# Sculpting a nanobody against a Leptospira helix-turn-helix protein

The starting design was a 112-residue nanobody, modelled against a mostly helical patch on a DNA-binding helix-turn-helix protein from Leptospira. The target sequence may represent just one domain of that protein.

Target: MRASKKKESEKNVGFPERFRNLRLQKNLSQDELSKLVGIHANHLGRYERGLSKPSAETLQKLAEALDVSSDFLMAGASEDFAKAKFEDKDLLRMFQEIEKFPAEEKETIKKVLDAFLTKRKVQELSRA

Starting nanobody: EVQLVESGGGLVQAGGSLRLSCVASGIIIGRHLLAWYRQPPGNERDWVATIISDSTNYADSVKGRFTVSRDNAKNTLYLQMNSLEPEDTATYYCWDNRNQIWGQGTLVTVSS

Folding the sequences together gives this model.
């Protein structure tokens, strides 16, 4: 039975893709992010390819630049991020259950949520 | 509403000093990533300096001459610019990374 090397690889797969996606969501190149946080660009490239892990200090700077928690950036637990932001535990529980749903059902639920959030946003603008 | 307002720009002789201020309103600048950029006449906007919590980082062209700092009590970001050179002539902008907002800029002109 093969063991330890596979565990290490599985940890890196989650962080590299999550880091890259968050960077792209912020419209930041690797060079731009490296300048902002004071980390050499080739280190960022290695993080995105899963070839190395950032130190705790580096992780904190990257998380701040990407506007997420260090725990979310490293571990990718969207549940942990949502848990830190939610005071309504029933709402949190419902989202955790919905995450387990088939993709088609999740897509339908997202459309309903988006419509509701858009309606509320319009109502807030009309009060202004 | 949410605003960043730069001030402290002006005309200064080469070798002189200026301190720029960026006052935030509608947000608390706290300890999150703040940065200074500059746009020389006819050129692209260039990164100058970043502050994250107590950590700072500088472009090579200004390292040793410029110092970025923040005063949380005044909700203000500063850029101390010493030993100014004509090549430092630009409009200086502050940037709040969390809120994705720019200030309106303050012009610095360094005469030879």
């Amino acid at each position: 039975m093969r063991a330890s090397k596979k565990k290490e690889s599985e940890k890196n797969v989650g962080f590299p893709e999550r880091f890259r996606n968050l960077r792209l969501q912020k419209n930041l190149s690797q060079d731009e992010l490296s300048k902002l946080v004071g980390i050499h660009a080739n280190h960022l490239g290695r993080y995105e390819r899963g070839l190395s892990k950032p130190s705790a200090e580096t992780l904190q700077k990257l998380a701040e630049a990407l506007d997420v928690s260090s725990d979310f950036l490293m571990a990718g637990a969207s549940e942990d991020f949502a848990k830190a932001k939610f005071e309504d535990k029933d709402l949190l529980r419902m989202f955790q259950e919905i995450e387990k749903f088939p993709a088609e059902e999740k897509e339908t639920i997202k459309k309903v949520l988006d419509a509701f959030l858009t309606k509320r946003k319009v109502q807030e603008l009309s009060r202004a | 509403e949410v605003q960043l307002v730069e001030s402290g720009g002006g005309l200064v002789q080469a070798g002189g000093s200026l301190r720029l201020s960026c006052v935030a309103s509608g947000i608390i600048i706290g300890r999150h990533l703040l940065a200074w950029y500059r746009q020389p006449p006819g050129n692209e906007r260039d990164w100058v300096a970043t502050i994250i919590s107590d950590s700072t980082n500088y472009a090579d062209s200004v390292k040793g001459r410029f110092t970025v700092s923040r005063d949380n009590a005044k909700n203000t970001l500063y850029l101390q610019m010493n030993s100014l050179e004509p090549e430092d002539t630009a409009t200086y902008y502050c940037w709040d990374n969390r809120n994705q907002i720019w200030g309106q800029g303050t012009l610095v002109t360094v005469s030879s």

Residues are numbered sequentially along each chain, with no antibody numbering scheme. All structures and outcomes here were computed, and none has been checked by experiment.

From CDR1, Leu33 lay against the target's Leu36 and Ala65 and made a backbone hydrogen bond to its Glu64, which the binder's His32 also touched. The framework's Trp47 rested on target Lys35 and Leu36.

In CDR2, Thr50 and Asn57 hydrogen-bonded to the target backbone at Leu36 and Lys35, respectively. Ile52 packed against target Lys61 and Glu64, and Ser55 hydrogen-bonded to that same lysine. In CDR3, Asn97 bonded to the backbone of target Ala65, while Arg98 formed salt bridges with target Glu64 and Asp67.

Each new design was compared with the best one so far, called the parent.

## Design 1: Ser53Leu

Ser53Leu, in CDR2, came out ahead of the starting design in the prediction. The serine had made no lasting contact, whereas leucine packed against the target's Gln60 and Lys61. Both have polar tips on hydrocarbon stems, and those stems probably offered leucine a greasy surface to cover. This design became the parent.

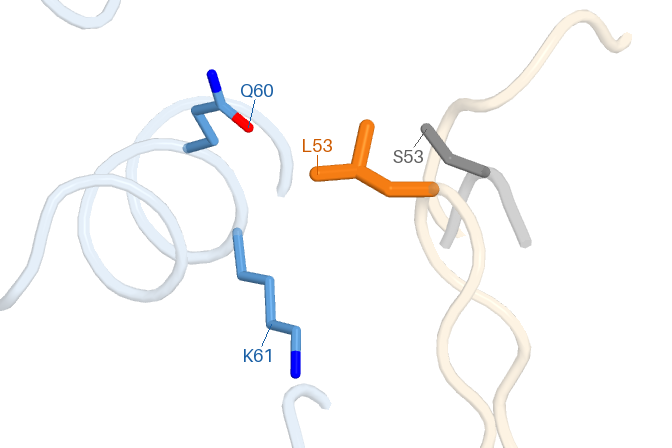
Ser53Leu beside target Gln60 and Lys61, with the old side chain in gray, the new one in orange and target residues in blue. These views use one predicted model apiece and draw its polar contacts as dashes; only those that persist from model to model count as bonds in the text.

## Design 2: Ile52Phe

The predicted effect of Ile52Phe, one position earlier in CDR2, was strongly negative. Phenylalanine kept isoleucine's contacts with target Lys61 and Glu64 and also reached Gln60, and the binder's Leu33 and Asn97 made new contacts with Glu64. However, Leu53 came off Gln60 and Lys61, and Arg98 lost its salt bridge to target Asp67. The ring seems to have made room for itself at the expense of more valuable interactions.

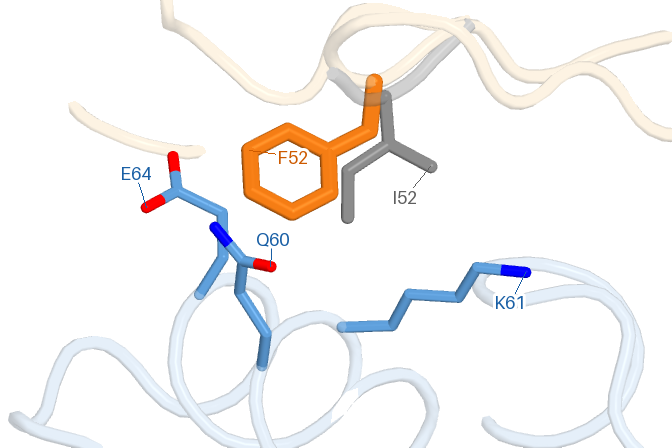
Ile52Phe with target Gln60, Lys61 and Glu64, the old binder overlaid on the new pose.

## Design 3: Ala35Lys

Ala35Lys, at the end of CDR1, underperformed the parent by a wide margin in silico. The alanine had only grazed the target's Leu36, and with lysine the complex could not be modelled with confidence. A long, charged side chain probably could not fit beside that hydrophobic residue.

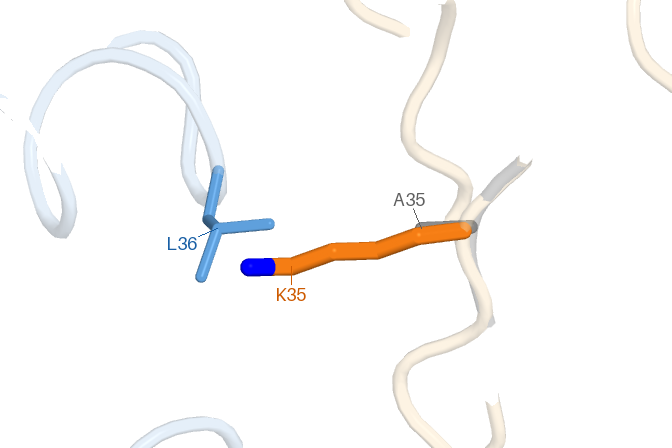
Ala35Lys near target Leu36, with the variant placed on the parent's pose.

## Design 4: Ile52Asp

Ile52Asp was predicted to be severely damaging. Isoleucine had rested on target Lys61 and Glu64, but the aspartate variant had no reliable binding pose. Although aspartate could in principle pair with the lysine, it removed nonpolar surface and would have put a negative charge near the glutamate, which may explain the result.

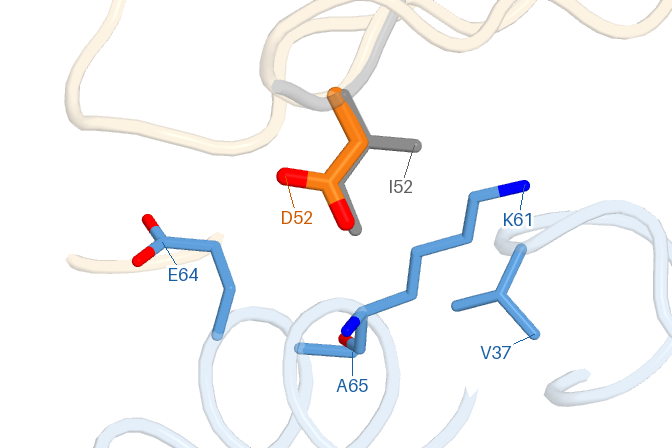
Ile52Asp superimposed on the parent's pose, among target Val37, Lys61, Glu64 and Ala65.

## Design 5: Leu53Arg

With Leu53Arg, the design fell behind the parent in the prediction. Where leucine had covered target Gln60 and Lys61, arginine merely brushed Gln60. The lost packing was the likely cost, and a positive charge near the lysine may have added to it.

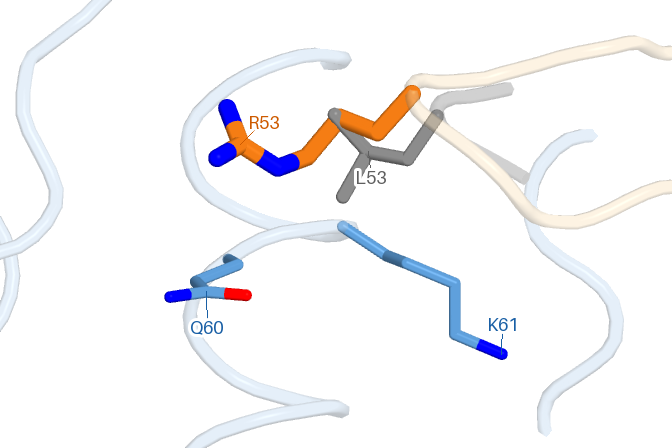
Leu53Arg next to target Gln60 and Lys61.

## Design 6: Leu33Trp

Leu33Trp, in the binder's CDR1, had a large negative predicted effect. The leucine had fitted against target Leu36 and Ala65 while its backbone bonded to Glu64. Tryptophan left no trustworthy pose. It is hydrophobic too, so the trouble was probably the size and shape of its rigid double ring.

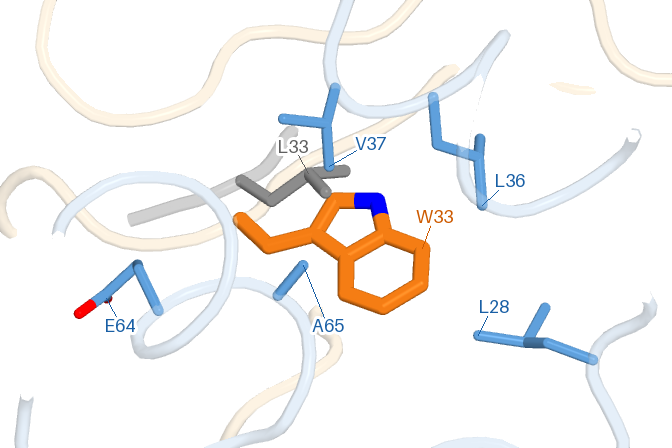
The binder's Leu33Trp with target Leu28, Leu36, Val37, Glu64 and Ala65.

## Design 7: Asn97Asp

In CDR3, Asn97Asp came out far behind in the prediction. Asparagine had hydrogen-bonded to the backbone of target Ala65, and with aspartate the binder could no longer be placed confidently. The two side chains are almost the same shape, which points to charge. Aspartate cannot donate a hydrogen bond to a backbone carbonyl, and it may have been repelled by both that oxygen and the target's nearby Glu64.

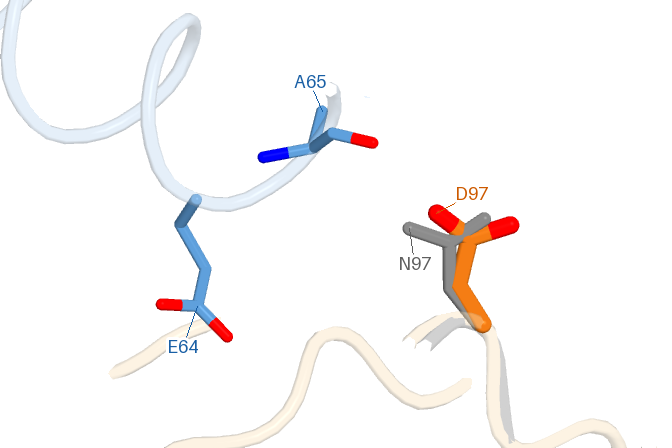
Asn97Asp near target Glu64 and Ala65, with the variant set onto the parent's pose.

## Design 8: Leu53Asn

Leu53Asn underperformed in silico. Asparagine barely reached target Gln60 and gave up leucine's packing on Lys61. New contacts elsewhere did not compensate: Trp47 with target Leu36, Ile52 with target Val37, and Asn97 with the backbone of target Glu64. Serine, arginine and asparagine had now all trailed leucine here, suggesting that the position rewards a nonpolar surface.

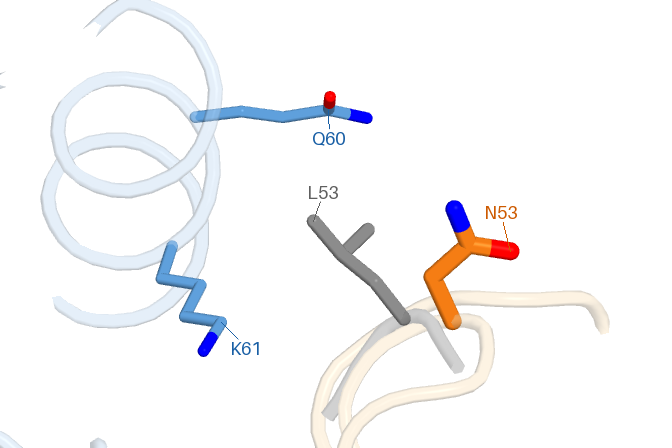
Leu53Asn alongside target Gln60 and Lys61.

## Design 9: Asn97Met

Asn97Met was predicted to be tolerated, finishing about level with the parent. Methionine traded the hydrogen bond to target Ala65 for packing against that residue and target Leu28. The binder's Ile52 also reached Ala65 and its Trp95 settled on target Leu36, while its Leu33 lost the backbone bond to Glu64. Hydrophobic gains apparently balanced polar losses, so asparagine's bond was replaceable. The parent kept Asn97.

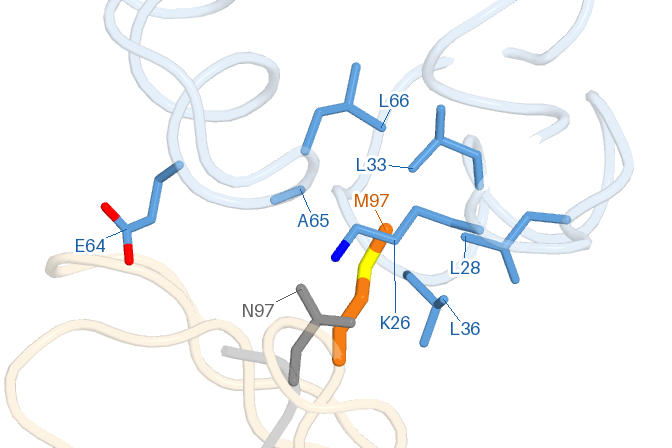
Asn97Met amid target residues including Lys26, Leu28, Leu36, Glu64 and Ala65.

## Design 10: Gln100Asp

Gln100Asp, in CDR3, outperformed the parent in silico. Glutamine had lightly touched target Lys26, and aspartate made no steady contact at all. The gains appeared nearby, where Trp95 packed on target Leu36 and Asn97 gained a hydrogen bond to Lys26. Aspartate may have attracted the lysine from a distance or helped the loop settle. The substitution joined Leu53 in the new parent.

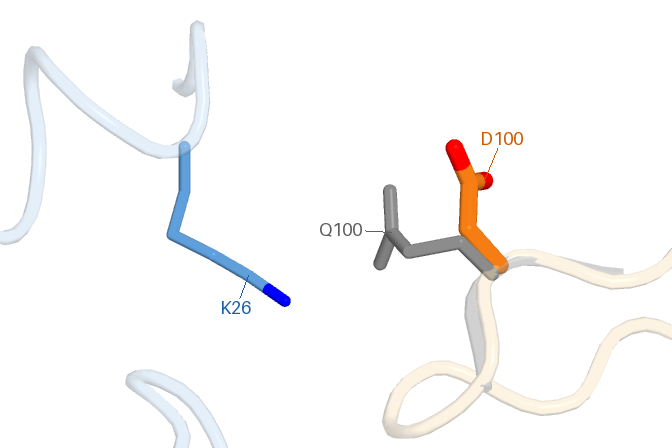
Gln100Asp and the target's Lys26.

## Design 11: Trp95Leu

The predicted effect of Trp95Leu, at the base of CDR3, was negative. Tryptophan had leaned on target Leu36, but the smaller leucine made no lasting contact with the target. The binder's Tyr37 picked up packing on Leu36, yet Asn97 lost a hydrogen bond to target Lys26. The large ring probably both covered the target's leucine and supported the loop.

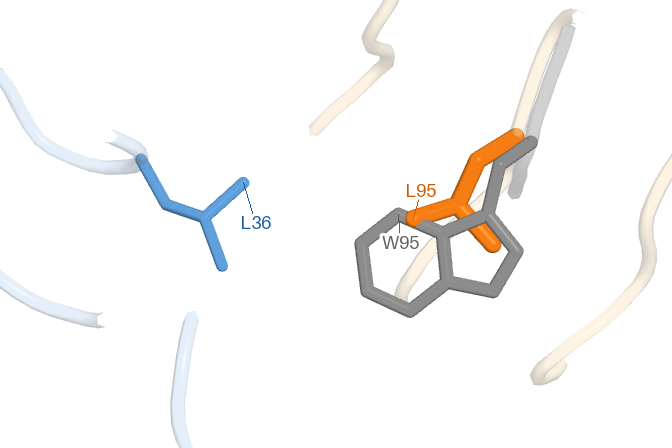
Trp95Leu near target Leu36.

## Design 12: Ala35Thr

Ala35Thr ended up behind the parent in the prediction. Like alanine, threonine only skimmed target Leu36, but the binder's Thr50 lost its hydrogen bond to that residue's backbone. Even a small branched side chain seems to have been enough to disturb the fit.

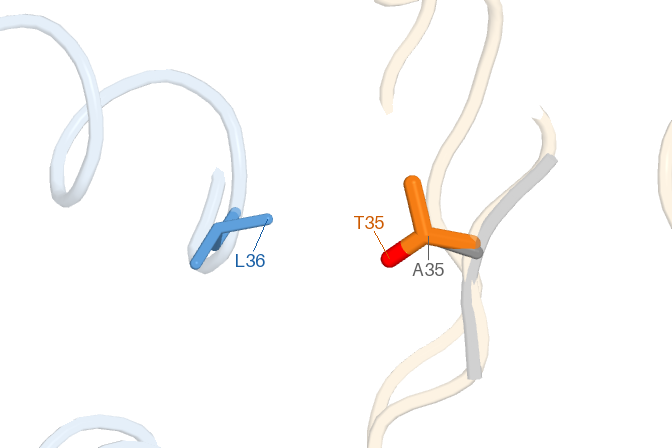
Ala35Thr beside target Leu36.

## Design 13: Arg98Asn

Arg98Asn, in CDR3, was predicted to be highly damaging. Arginine had formed salt bridges with both Glu64 and Asp67 of the target. Asparagine hydrogen-bonded to the side chain and backbone of Glu64, and Ile52 gained packing on target Ala65, but both salt bridges were gone. Neutral hydrogen bonds appear to be a poor replacement for a long, positive side chain spanning two acids.

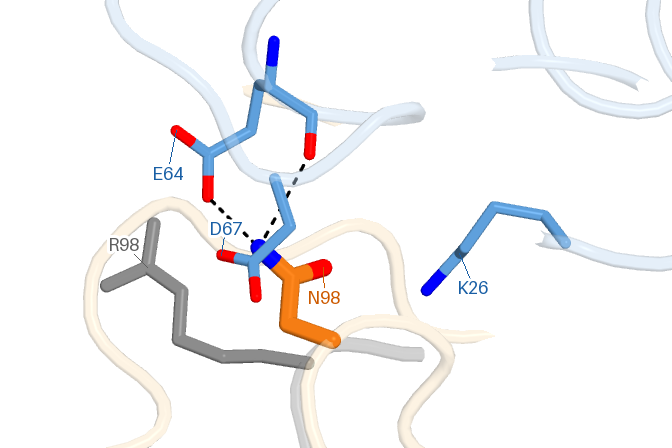
Arg98Asn with target Lys26, Glu64 and Asp67.

## Design 14: His32Arg

His32Arg, in CDR1, was predicted to be advantageous. In the parent, histidine made only glancing contact with target Glu64, and arginine did no more, so the contacts do not explain the gain. A full positive charge near the target's acidic residues may have helped at longer range. This design became the parent, retaining Leu53 and Asp100.

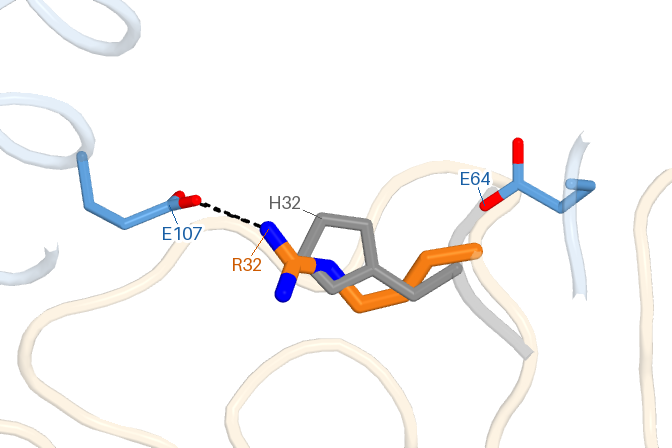
His32Arg with target Glu64 and Glu107, the old binder overlaid on the new pose.

## Design 15: Asn97Gln

Asn97Gln underperformed the parent in silico. By this stage, asparagine was bonding to target Lys26 through both its backbone and its side chain, as well as to the backbone of target Ala65. Glutamine kept the Ala65 bond and packed against that residue, but lost the links to Lys26. The binder's Ser55 also lost its bond to target Lys61. One extra methylene probably put the amide out of position to serve both partners.

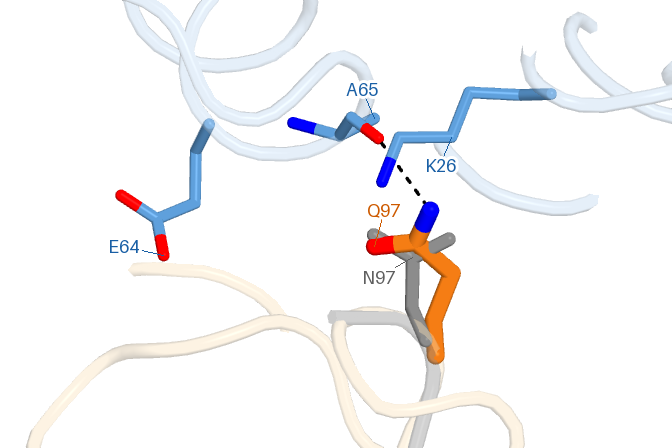
Asn97Gln with target Lys26, Glu64 and Ala65.

## Design 16: Ala35Met

For Ala35Met, the predicted effect was sharply negative. Alanine's faint contact with target Leu36 gave way to a complex with no dependable pose. Methionine is uncharged and would ordinarily suit a neighboring leucine. Taken with lysine and threonine, it suggests that lack of space was the main constraint at this position.

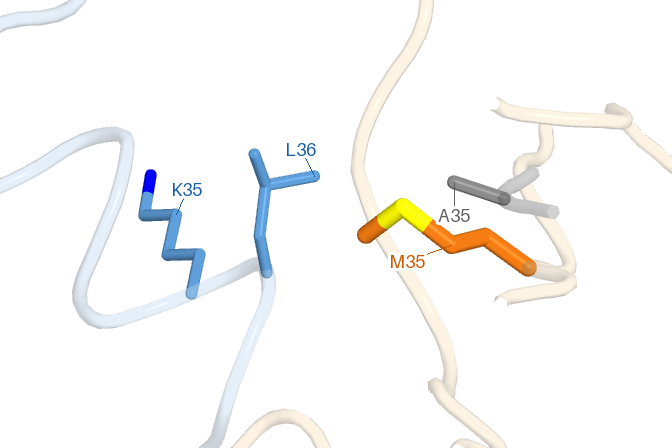
The binder's Ala35Met near target Lys35 and Leu36.

## The best design

Design 14, carrying His32Arg/Ser53Leu/Gln100Asp, was the best overall. It came out far ahead of the starting nanobody in the prediction, with a confidently modelled interface.

Final nanobody: EVQLVESGGGLVQAGGSLRLSCVASGIIIGRRLLAWYRQPPGNERDWVATIILDSTNYADSVKGRFTVSRDNAKNTLYLQMNSLEPEDTATYYCWDNRNDIWGQGTLVTVSS

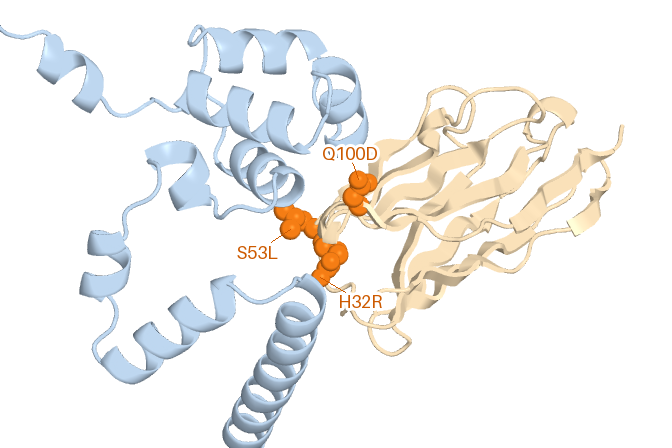
The final complex, with the target in pale blue, the binder in pale orange and the side chains changed from the start as orange spheres.

## What this target wants from a binder

The predictions favored well-fitted hydrophobic side chains around the target's Leu36 and Ala65, with leucine at binder position 33, tryptophan at 95 and a small alanine at 35. Along the target helix bearing Gln60, Lys61 and Glu64, they favored aliphatic packing from Ile52 and Leu53. The binder's Trp47, Thr50, Ser55 and Asn57 also contacted the target in the final model, but were never varied.

Among the polar positions, the predictions favored Arg98 spanning target Glu64 and Asp67, and Asn97 linking target Lys26 to the Ala65 backbone. Methionine was tolerated at 97 in a parent that lacked Asp100. At the margins, Arg32 near target Glu64 and Asp100 near target Lys26 each helped, possibly through long-range charge attraction.

The changes to avoid, by these predictions, were bulky rings at binder positions 33 and 52, anything larger than alanine at 35, aspartate at 52 or 97, and polar residues at 53. Shrinking Trp95, lengthening Asn97 to glutamine and removing the charge of Arg98 were also disfavored.